# Antibody substitutions against L-rhamnose mutarotase

The surface this antibody Fv covers is a patch of helices and neighbouring loops on L-rhamnose mutarotase from Alteromonadales, where hydrophobic side chains lie among charged ones. All structures and binding outcomes here are computed predictions, not experimental measurements.

Target sequence: MLKTHCLTLELNDDDELIALYEQYHQPGSVWPEVLVSIAGSGIEHMQIYRLGTLLVMVLQVNETFSFEAKALNDKNNPKVQEWERLMERFQKVASQDGETSKWQVMKPIFDLQNH

Starting antibody: VH: EVQLVESGGGLVQPGGSLRLSCAASGFTLNHGTMNWVRQAPGKGLEWVGEINLYDPAGTTHYAESVKGRFTISRDDSKNSLYLQMNSLKTEDTAVYYCARFLFFKSKKRSEKENEDPWGQGTTVTVSS VL: DIVMTQTPLSLSVTPGQPASISCKSSQSLDMPLGKVALNWVLQKPGQSPQRLIYEASKRDSGVPDRFSGSGSGTDFTLKISRVEAEDVGVYYCMQNLPTVTFGQGTKLEIK

Computed backbone of the complex, before any changes:
């Protein structure tokens, strides 16, 4: 059974930066090492949507996934860290000292299946 | 009339501290990155660090040679940036420039807002 | 960090003759949408640096058309078709993907 998480992140309000950010996430532009990291972390599905400067990531994970393990593995992966530094050019990061997660996990408030 | 003016340079002993200022005029510090770049006597240009002007937190990054010793900050009320330099070493002796670097030129911005201006530089000498 | 290597480090040119400066990066500076994260910067004697070329080949405002940039990936070239006395100074290639690094500089002199 898969768990669903939603995360949010703001982009810098510049049309050309937004276009480049979207292009980096197309086939052939996303770095293979980033895709391997995602595939190896218990993430079964990942989609990112944009409205204006707001991004929403919808994440579906299996029982092997944890945010802590993903964060630790990414921190120890030089190519993932390089990708994250590049993404900062496009993202409105709310972190302190560059160590906080850029994507913020949203609180679930309603699930029809519980009713 | 886009201008950056550095100040605060001077002579300081090793281990000392110094605070540089960068005052912007003719534009507002609200897009791109502001950067500190230094040039040791007779040497080339070396990037020191940056502050992102888009985000309110002002994310900073530093060259490895200055990380932990130098801090970039901004004061929006004075349209200014600062470089706090602590634990200074003789190899920090240089002319220090501030500059705005844009990732791209934007069609939504005027010609002046698409410039990468550099200041005139301020000299820091670290010597016993 | 991306290492930027310029050749030559010094260049002495007869006025009216062409000049060519090479810059090689340790990894690709190509970005999507045909963009390239490579700039050329000139520091004239006694002056602060100024940008000449952005996105490898685009001249900044006010830069004479005798300056031209080319290249992609890891190999870049700045050419001056006819060197003039006012072109004297140190030329740097610079990348900003994701951090900023400069080449060593190429000093252009008139002989």
């Amino acid at each position: 059974m898969l768990k669903t998480h939603c995360l949010t992140l703001e982009l810098n309000d510049d049309d050309e930066l937004i276009a480049l950010y979207e292009q980096y996430h197309q086939p052939g532009s996303v770095w293979p090492e980033v895709l391997v990291s995602i595939a190896g972390s218990g993430i079964e599905h990942m989609q990112i949507y944009r409205l204006g400067t707001l991004l929403v990531m919808v994440l579906q994970v299996n029982e092997t996934f944890s945010f802590e393990a993903k964060a630790l593995n990414d921190k120890n992966n030089p190519k993932v860290q390089e990708w994250e530094r590049l993404m900062e050019r496009f993202q409105k990061v709310a972190s302190q000292d560059g160590e906080t997660s850029k994507w913020q996990v949203m609180k679930p408030i309603f699930d029809l299946q519980n009713h | 009339e886009v201008q950056l003016v550095e100040s605060g340079g001077g002579l300081v002993q090793p281990g000392g501290s110094l605070r540089l200022s960068c005052a912007a005029s003719g534009f507002t510090l609200n897009h791109g990155t502001m950067n500190w770049v230094r040039q040791a006597p007779g040497k080339g240009l070396e990037w020191v660090g940056e502050i992102n002007l888009y985000d309110p937190a002002g994310t900073t990054h530093y060259a490895e040679s200055v990380k932990g010793r130098f801090t970039i900050s901004r004061d929006d009320s004075k349209n200014s940036l600062y470089l706090q330099m602590n634990s200074l070493k003789t190899e920090d002796t240089a002319v220090y420039y501030c500059a705005r670097f844009l990732f791209f030129k934007s069609k939504k911005r005027s010609e002046k807002e698409n410039e990468d201006p550099w200041g005139q530089g301020t000299t820091v000498t670290v010597s016993s | 960090d991306i290492v930027m290597t310029q050749t030559p480090l010094s260049l002495s040119v007869t006025p009216g003759q062409p000049a060519s400066i090479s810059c090689k990066s340790s990894q690709s500076l190509d970005m999507p949408l045909g963009k390239v994260a490579l700039n050329w910067v000139l520091q004239k004697p006694g002056q602060s640096p100024q940008r000449l070329i952005y996105e490898a080949s685009k001249r900044d405002s006010g830069v004479p058309d005798r300056f031209s940039g080319s290249g992609s990936g890891t190999d870049f070239t700045l050419k001056i078709s006819r060197v003039e006395a006012e072109d004297v100074g140190v030329y740097y290639c610079m990348q900003n993907l994701p951090t900023v690094t400069f080449g060593q500089g190429t000093k252009l002199e008139i002989k």

Numbering runs sequentially along each chain rather than by an antibody scheme. Antibody residues are marked heavy-chain or light-chain. Each trial modifies the running best, initially the starting antibody, and only improvements are carried forward.

## 1. Light-chain P32->Y

This CDR-L1 proline rests against target L20, Q23 and Y24. Is tyrosine positive, negative or null for affinity?

Strongly negative, the prediction says. The variant has no reliably modelled pose, so its contacts are unknown. A large aromatic ring may not fit here, or the loop may need proline's rigidity.

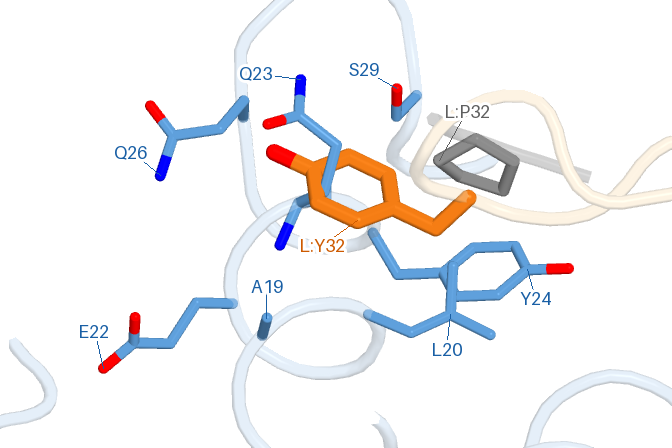
Light-chain P32->Y overlaid on the earlier pose near target L20, Q23 and Y24, with the old side chain gray, the new one orange and target residues blue. Here and below, any dashes link polar atoms that lie close in one sampled model; the text follows the consensus of the predictions, so the two can differ.

## 2. Heavy-chain P56->W

This CDR-H2 proline lies against target K92. True or false: the tryptophan variant would outperform the running best.

False, the two are predicted to roughly tie. Tryptophan finds no lasting partner, which suggests that proline's contact is dispensable.

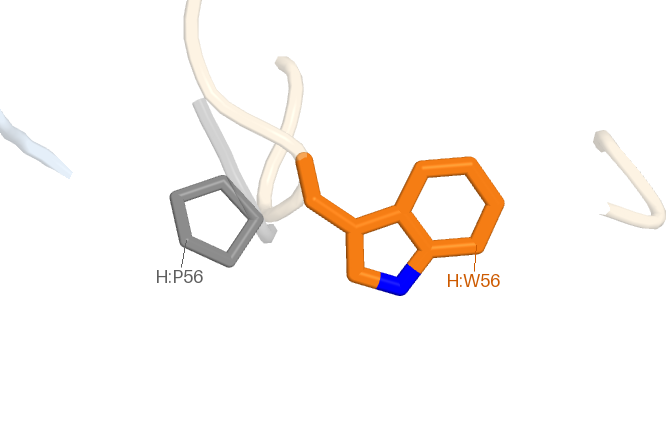
Heavy-chain P56->W, with the old binder overlaid on the new pose and no target residue near enough to draw.

## 3. Heavy-chain Y54->T and light-chain M31->Q

The CDR-H2 tyrosine contacts target N12 and L17 and hydrogen-bonds to D14, while the CDR-L1 methionine grazes target L20 and Y24. Gain, loss or no change?

Essentially no predicted change. Threonine only brushes target N12, Q91 and K92, while glutamine hydrogen-bonds to Y24. The substitutions may offset each other, or each may matter little.

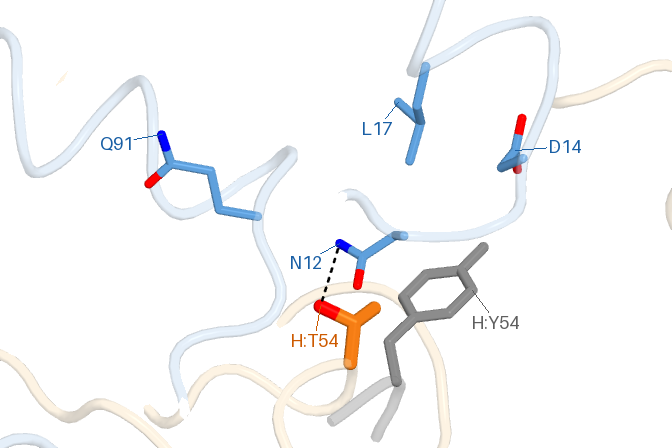
Heavy-chain Y54->T with target N12, D14, L17 and Q91.

## 4. Heavy-chain Y54->F

The same tyrosine, with its hydrogen bond to target D14, now loses only its hydroxyl. Should this be avoided?

Not necessarily; it is predicted to be neutral. Phenylalanine still lies against target N12 and L17, and the missing hydrogen bond seems to cost little.

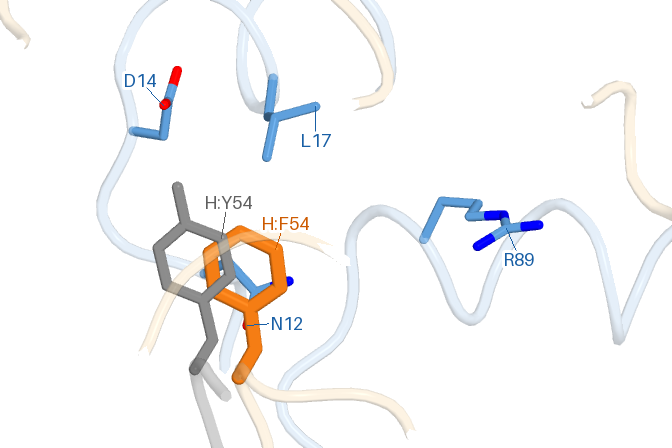
Heavy-chain Y54->F with target N12, D14, L17 and R89.

## 5. Light-chain M31->P

This methionine skims target L20 and Y24. Would you rate proline positive, negative or null for affinity?

Negative, by prediction. No dependable pose emerges, so contacts cannot explain the loss. Proline restricts the backbone and removes its amide hydrogen, which may distort CDR-L1.

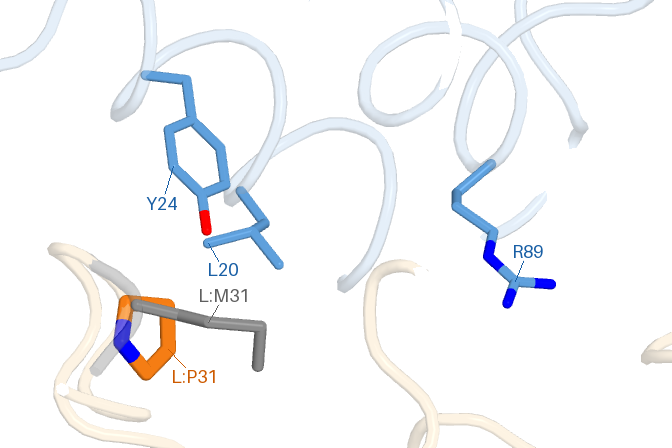
Light-chain M31->P with target L20, Y24 and R89.

## 6. Heavy-chain R109->Y

This CDR-H3 arginine just reaches target D14. True or false: tyrosine would beat the running best.

True, it is predicted to bind better and is carried forward. Tyrosine also only grazes D14, but other contacts shift. Heavy-chain S106 gains a hydrogen bond to target D14, heavy-chain K107 meets target E16, and heavy-chain Y54 meets target R89. Heavy-chain K108 loses its salt bridge to target D15. The benefit may be indirect, through resettling of the loop along this acidic stretch.

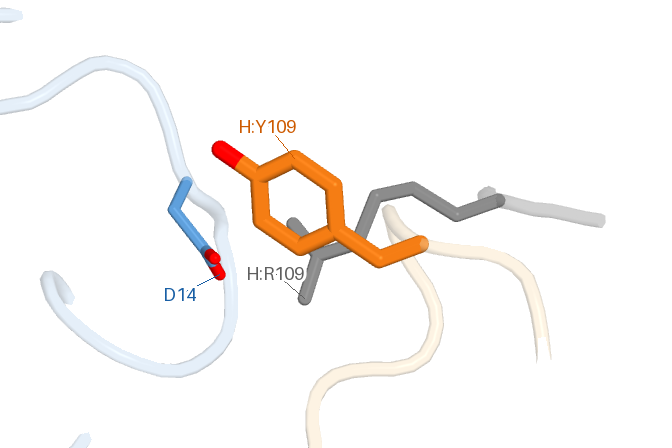
Heavy-chain R109->Y with target D14.

## 7. Light-chain N96->D

In the running best, this CDR-L3 asparagine makes only glancing contact with target R89. Gain, loss or no change from aspartate?

No appreciable change is predicted. Aspartate forms a salt bridge and a backbone hydrogen bond with R89, but the cost of stripping water from the charges may cancel their benefit.

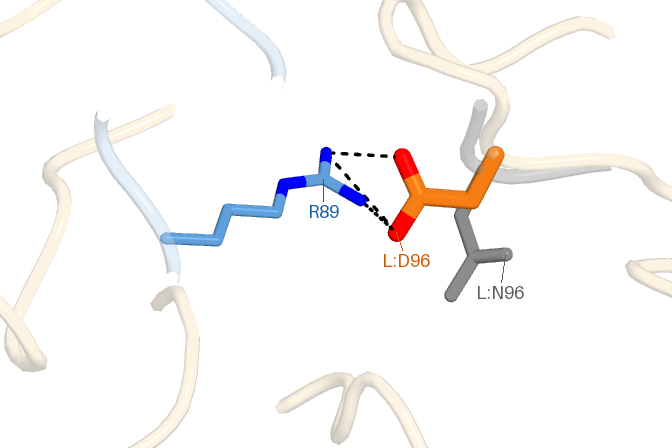
Light-chain N96->D with target R89.

## 8. Heavy-chain S106->N and light-chain L97->K

The CDR-H3 serine hydrogen-bonds to target D14 and E16, and the CDR-L3 leucine sits against target L86. Should this pair of substitutions be avoided?

Not necessarily; modelled binding is about the same. Asparagine hydrogen-bonds to target D14 and D15 and rests against D14 and E16. Lysine leaves target L86 and merely brushes Y24. Added polar contact may balance lost hydrophobic packing.

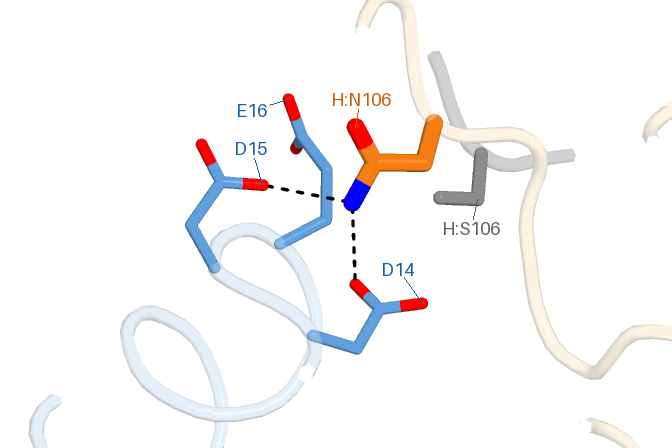
Heavy-chain S106->N with target D14, D15 and E16.

## 9. Heavy-chain E50->N and light-chain M31->W

The CDR-H2 glutamate forms a salt bridge with target R89, and the methionine now rests on target Y24. Are the substitutions together positive, negative or null?

Strongly negative for predicted affinity. The antibody adopts a different pose, with asparagine lacking a stable partner and tryptophan against target A19, L20 and Q23. The lost charge pair, the added bulk or both could be responsible.

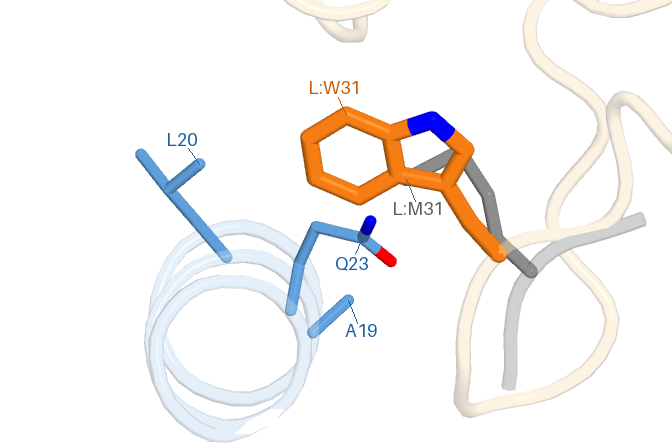
Light-chain M31->W near target A19, L20 and Q23, with the old binder overlaid on the new pose.

## 10. Heavy-chain T59->H

This CDR-H2 threonine lightly touches target E88. True or false: histidine would outperform the running best.

False, a near tie is predicted. Histidine makes fuller contact with E88, but extra packing on this flexible, charged side chain apparently adds little.

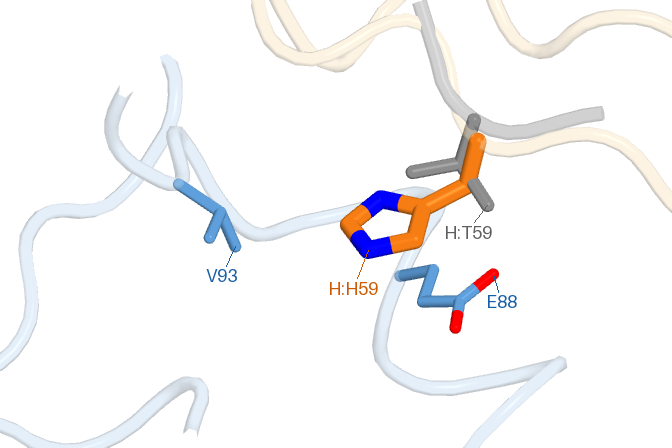
Heavy-chain T59->H with target E88 and V93.

## 11. Heavy-chain F103->L

This CDR-H3 phenylalanine nestles among target L20, L86, R89 and F90. Gain, loss or no change from leucine?

Little or no change in computed binding. Leucine retains only target R89 and F90, so a smaller hydrophobic side chain seems sufficient.

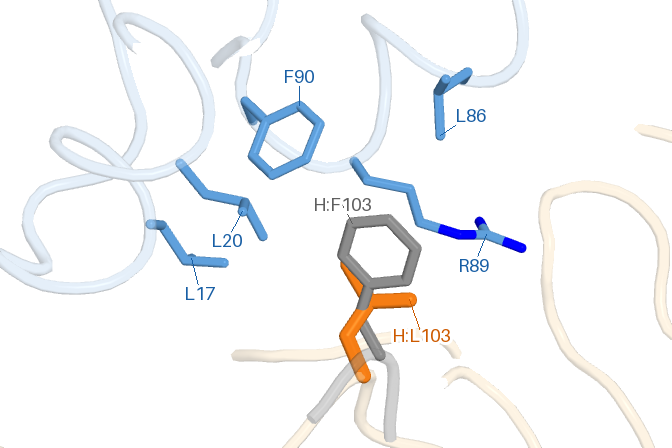
Heavy-chain F103->L with target L20, L86, R89 and F90.

## 12. Light-chain L33->M

This CDR-L1 leucine covers target A19, L20 and Q23. Should methionine be avoided?

Not necessarily; its expected effect is neutral. It covers the same residues, consistent with a helix face that accepts either similarly sized hydrophobic group.

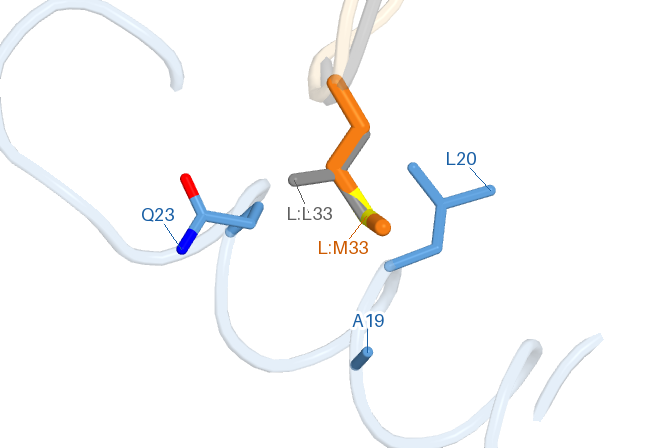
Light-chain L33->M with target A19, L20 and Q23.

## 13. Heavy-chain F104->Y and light-chain P32->M

The CDR-H3 phenylalanine contacts target E16, L17 and L20, and the proline contacts target L20, Q23 and Y24. Is replacing both positive, negative or null?

Strongly negative for modelled affinity. Tyrosine keeps target E16 and L17 and hydrogen-bonds to D14, while methionine meets target Q23, Y24 and S29. Both lose target L20, as does heavy-chain F103, and uncovering that leucine may be costly. Trial 1 casts suspicion on replacing the proline, but this pair cannot settle the blame.

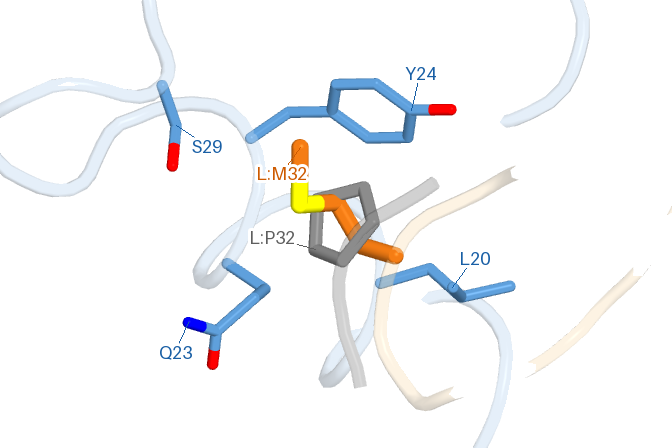
Light-chain P32->M with target L20, Q23, Y24 and S29.

## 14. Heavy-chain F103->Y

The ring touching target L20, L86, R89 and F90 acquires a hydroxyl. True or false: this variant would outperform the running best.

False, it is predicted to underperform. Tyrosine keeps only target R89, and heavy-chain K107 loses target E16. Since leucine is tolerated and retains target F90, the likely problem is the hydroxyl's polarity or extra length in a largely hydrophobic site.

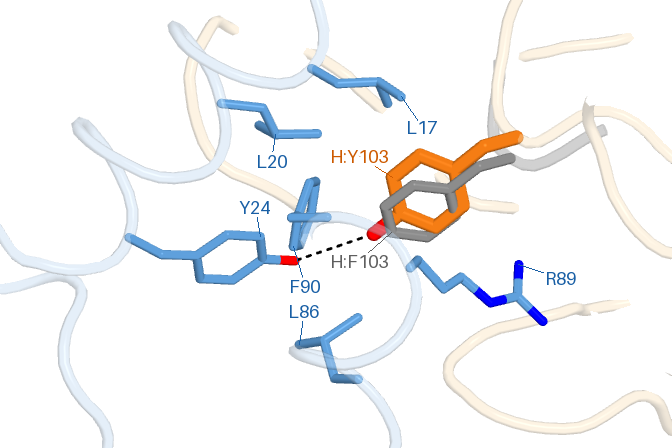
Heavy-chain F103->Y with target L20, L86, R89 and F90.

## 15. Heavy-chain P56->D and heavy-chain F104->V

The proline touches target K92, and the phenylalanine spans target E16, L17 and L20. Gain, loss or no change?

A predicted gain, and both substitutions join the running best. Aspartate has no persistent target contact, and valine keeps only target L17. Heavy-chain Y54 picks up target N12, but other contacts disappear, including light-chain L97 with target L86. The contacts do not explain the gain, and neither substitution can be credited alone.

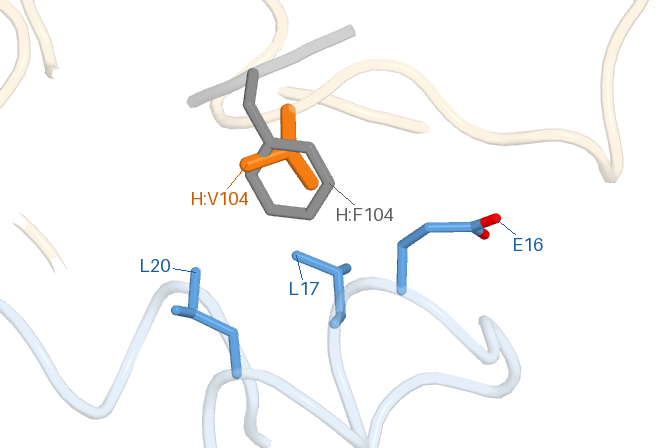
Heavy-chain F104->V with target E16, L17 and L20.

## 16. Light-chain P98->F

This CDR-L3 proline lies against target R85 and L86, with a backbone hydrogen bond to R89. Should phenylalanine be avoided?

No, it boosts predicted binding and is kept. The ring retains target R85 and L86 and extends to W31 and E82, while the backbone hydrogen bond moves to R85. Light-chain L97 regains target L86, light-chain M31 meets target Y24, and light-chain N96 forms a backbone hydrogen bond with target R89. The larger ring probably buries surface that proline cannot reach.

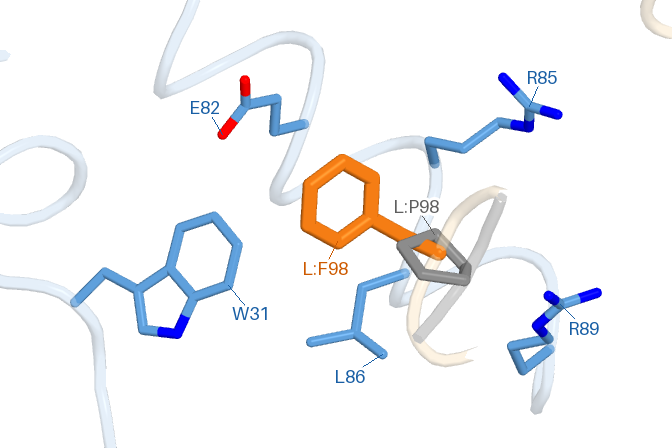
Light-chain P98->F with target W31, E82, R85, L86 and R89.

## 17. Heavy-chain A57->N

This CDR-H2 alanine grazes target V93 and S95. Is asparagine positive, negative or null for affinity?

Most likely null, according to the prediction. Asparagine only brushes target A94, and heavy-chain D55 loses target V93. This edge of the interface seems to contribute little.

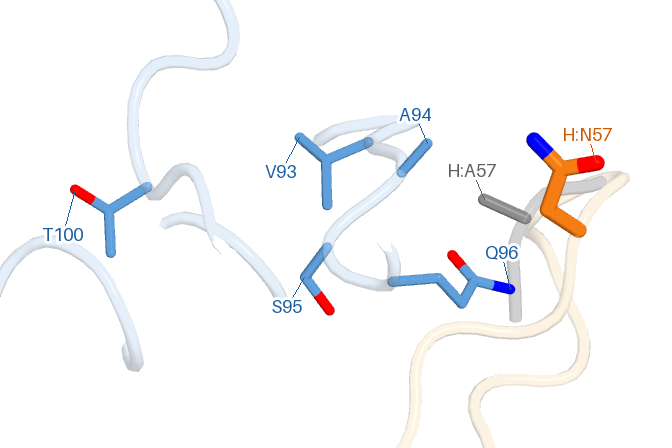
Heavy-chain A57->N with target V93, A94 and S95.

## The resulting design

The overall best is the trial 16 design, predicted to bind far better than the start. It carries heavy-chain P56->D, F104->V and R109->Y, plus light-chain P98->F.

Final antibody: VH: EVQLVESGGGLVQPGGSLRLSCAASGFTLNHGTMNWVRQAPGKGLEWVGEINLYDDAGTTHYAESVKGRFTISRDDSKNSLYLQMNSLKTEDTAVYYCARFLFVKSKKYSEKENEDPWGQGTTVTVSS VL: DIVMTQTPLSLSVTPGQPASISCKSSQSLDMPLGKVALNWVLQKPGQSPQRLIYEASKRDSGVPDRFSGSGSGTDFTLKISRVEAEDVGVYYCMQNLFTVTFGQGTKLEIK

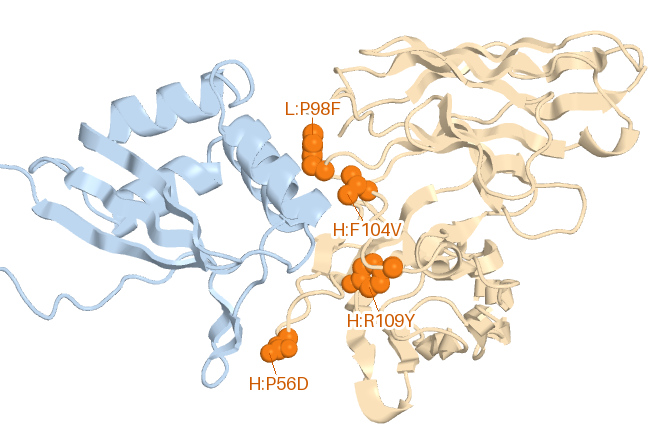
The final complex, with the target pale blue, the binder pale orange and side chains that differ from the start as orange spheres.

## What this target wants

The predictions favor well-fitted hydrophobic side chains on the target's helices. Light-chain P32 and L33 cover target L20 and Q23, and aromatic light-chain F98 reaches target W31, E82, R85 and L86. Heavy-chain position 103 suits phenylalanine or leucine against target R89 and F90. Compact heavy-chain V104, on target L17, is favored together with heavy-chain D56.

Around this packing, the favored design matches the target's charges. Heavy-chain E50 pairs with target R85 and R89, and heavy-chain H61 hydrogen-bonds to target R85 and E88. Heavy-chain S106, K107 and K108 meet the acidic target D13, D14 and E16, perhaps helped by heavy-chain Y109.

The predictions disfavor tyrosine at light-chain 32 or heavy-chain 103, and proline at light-chain 31. They also disfavor heavy-chain E50->N combined with light-chain M31->W, and heavy-chain F104->Y combined with light-chain P32->M. An added hydrogen bond or salt bridge does not by itself ensure better predicted binding.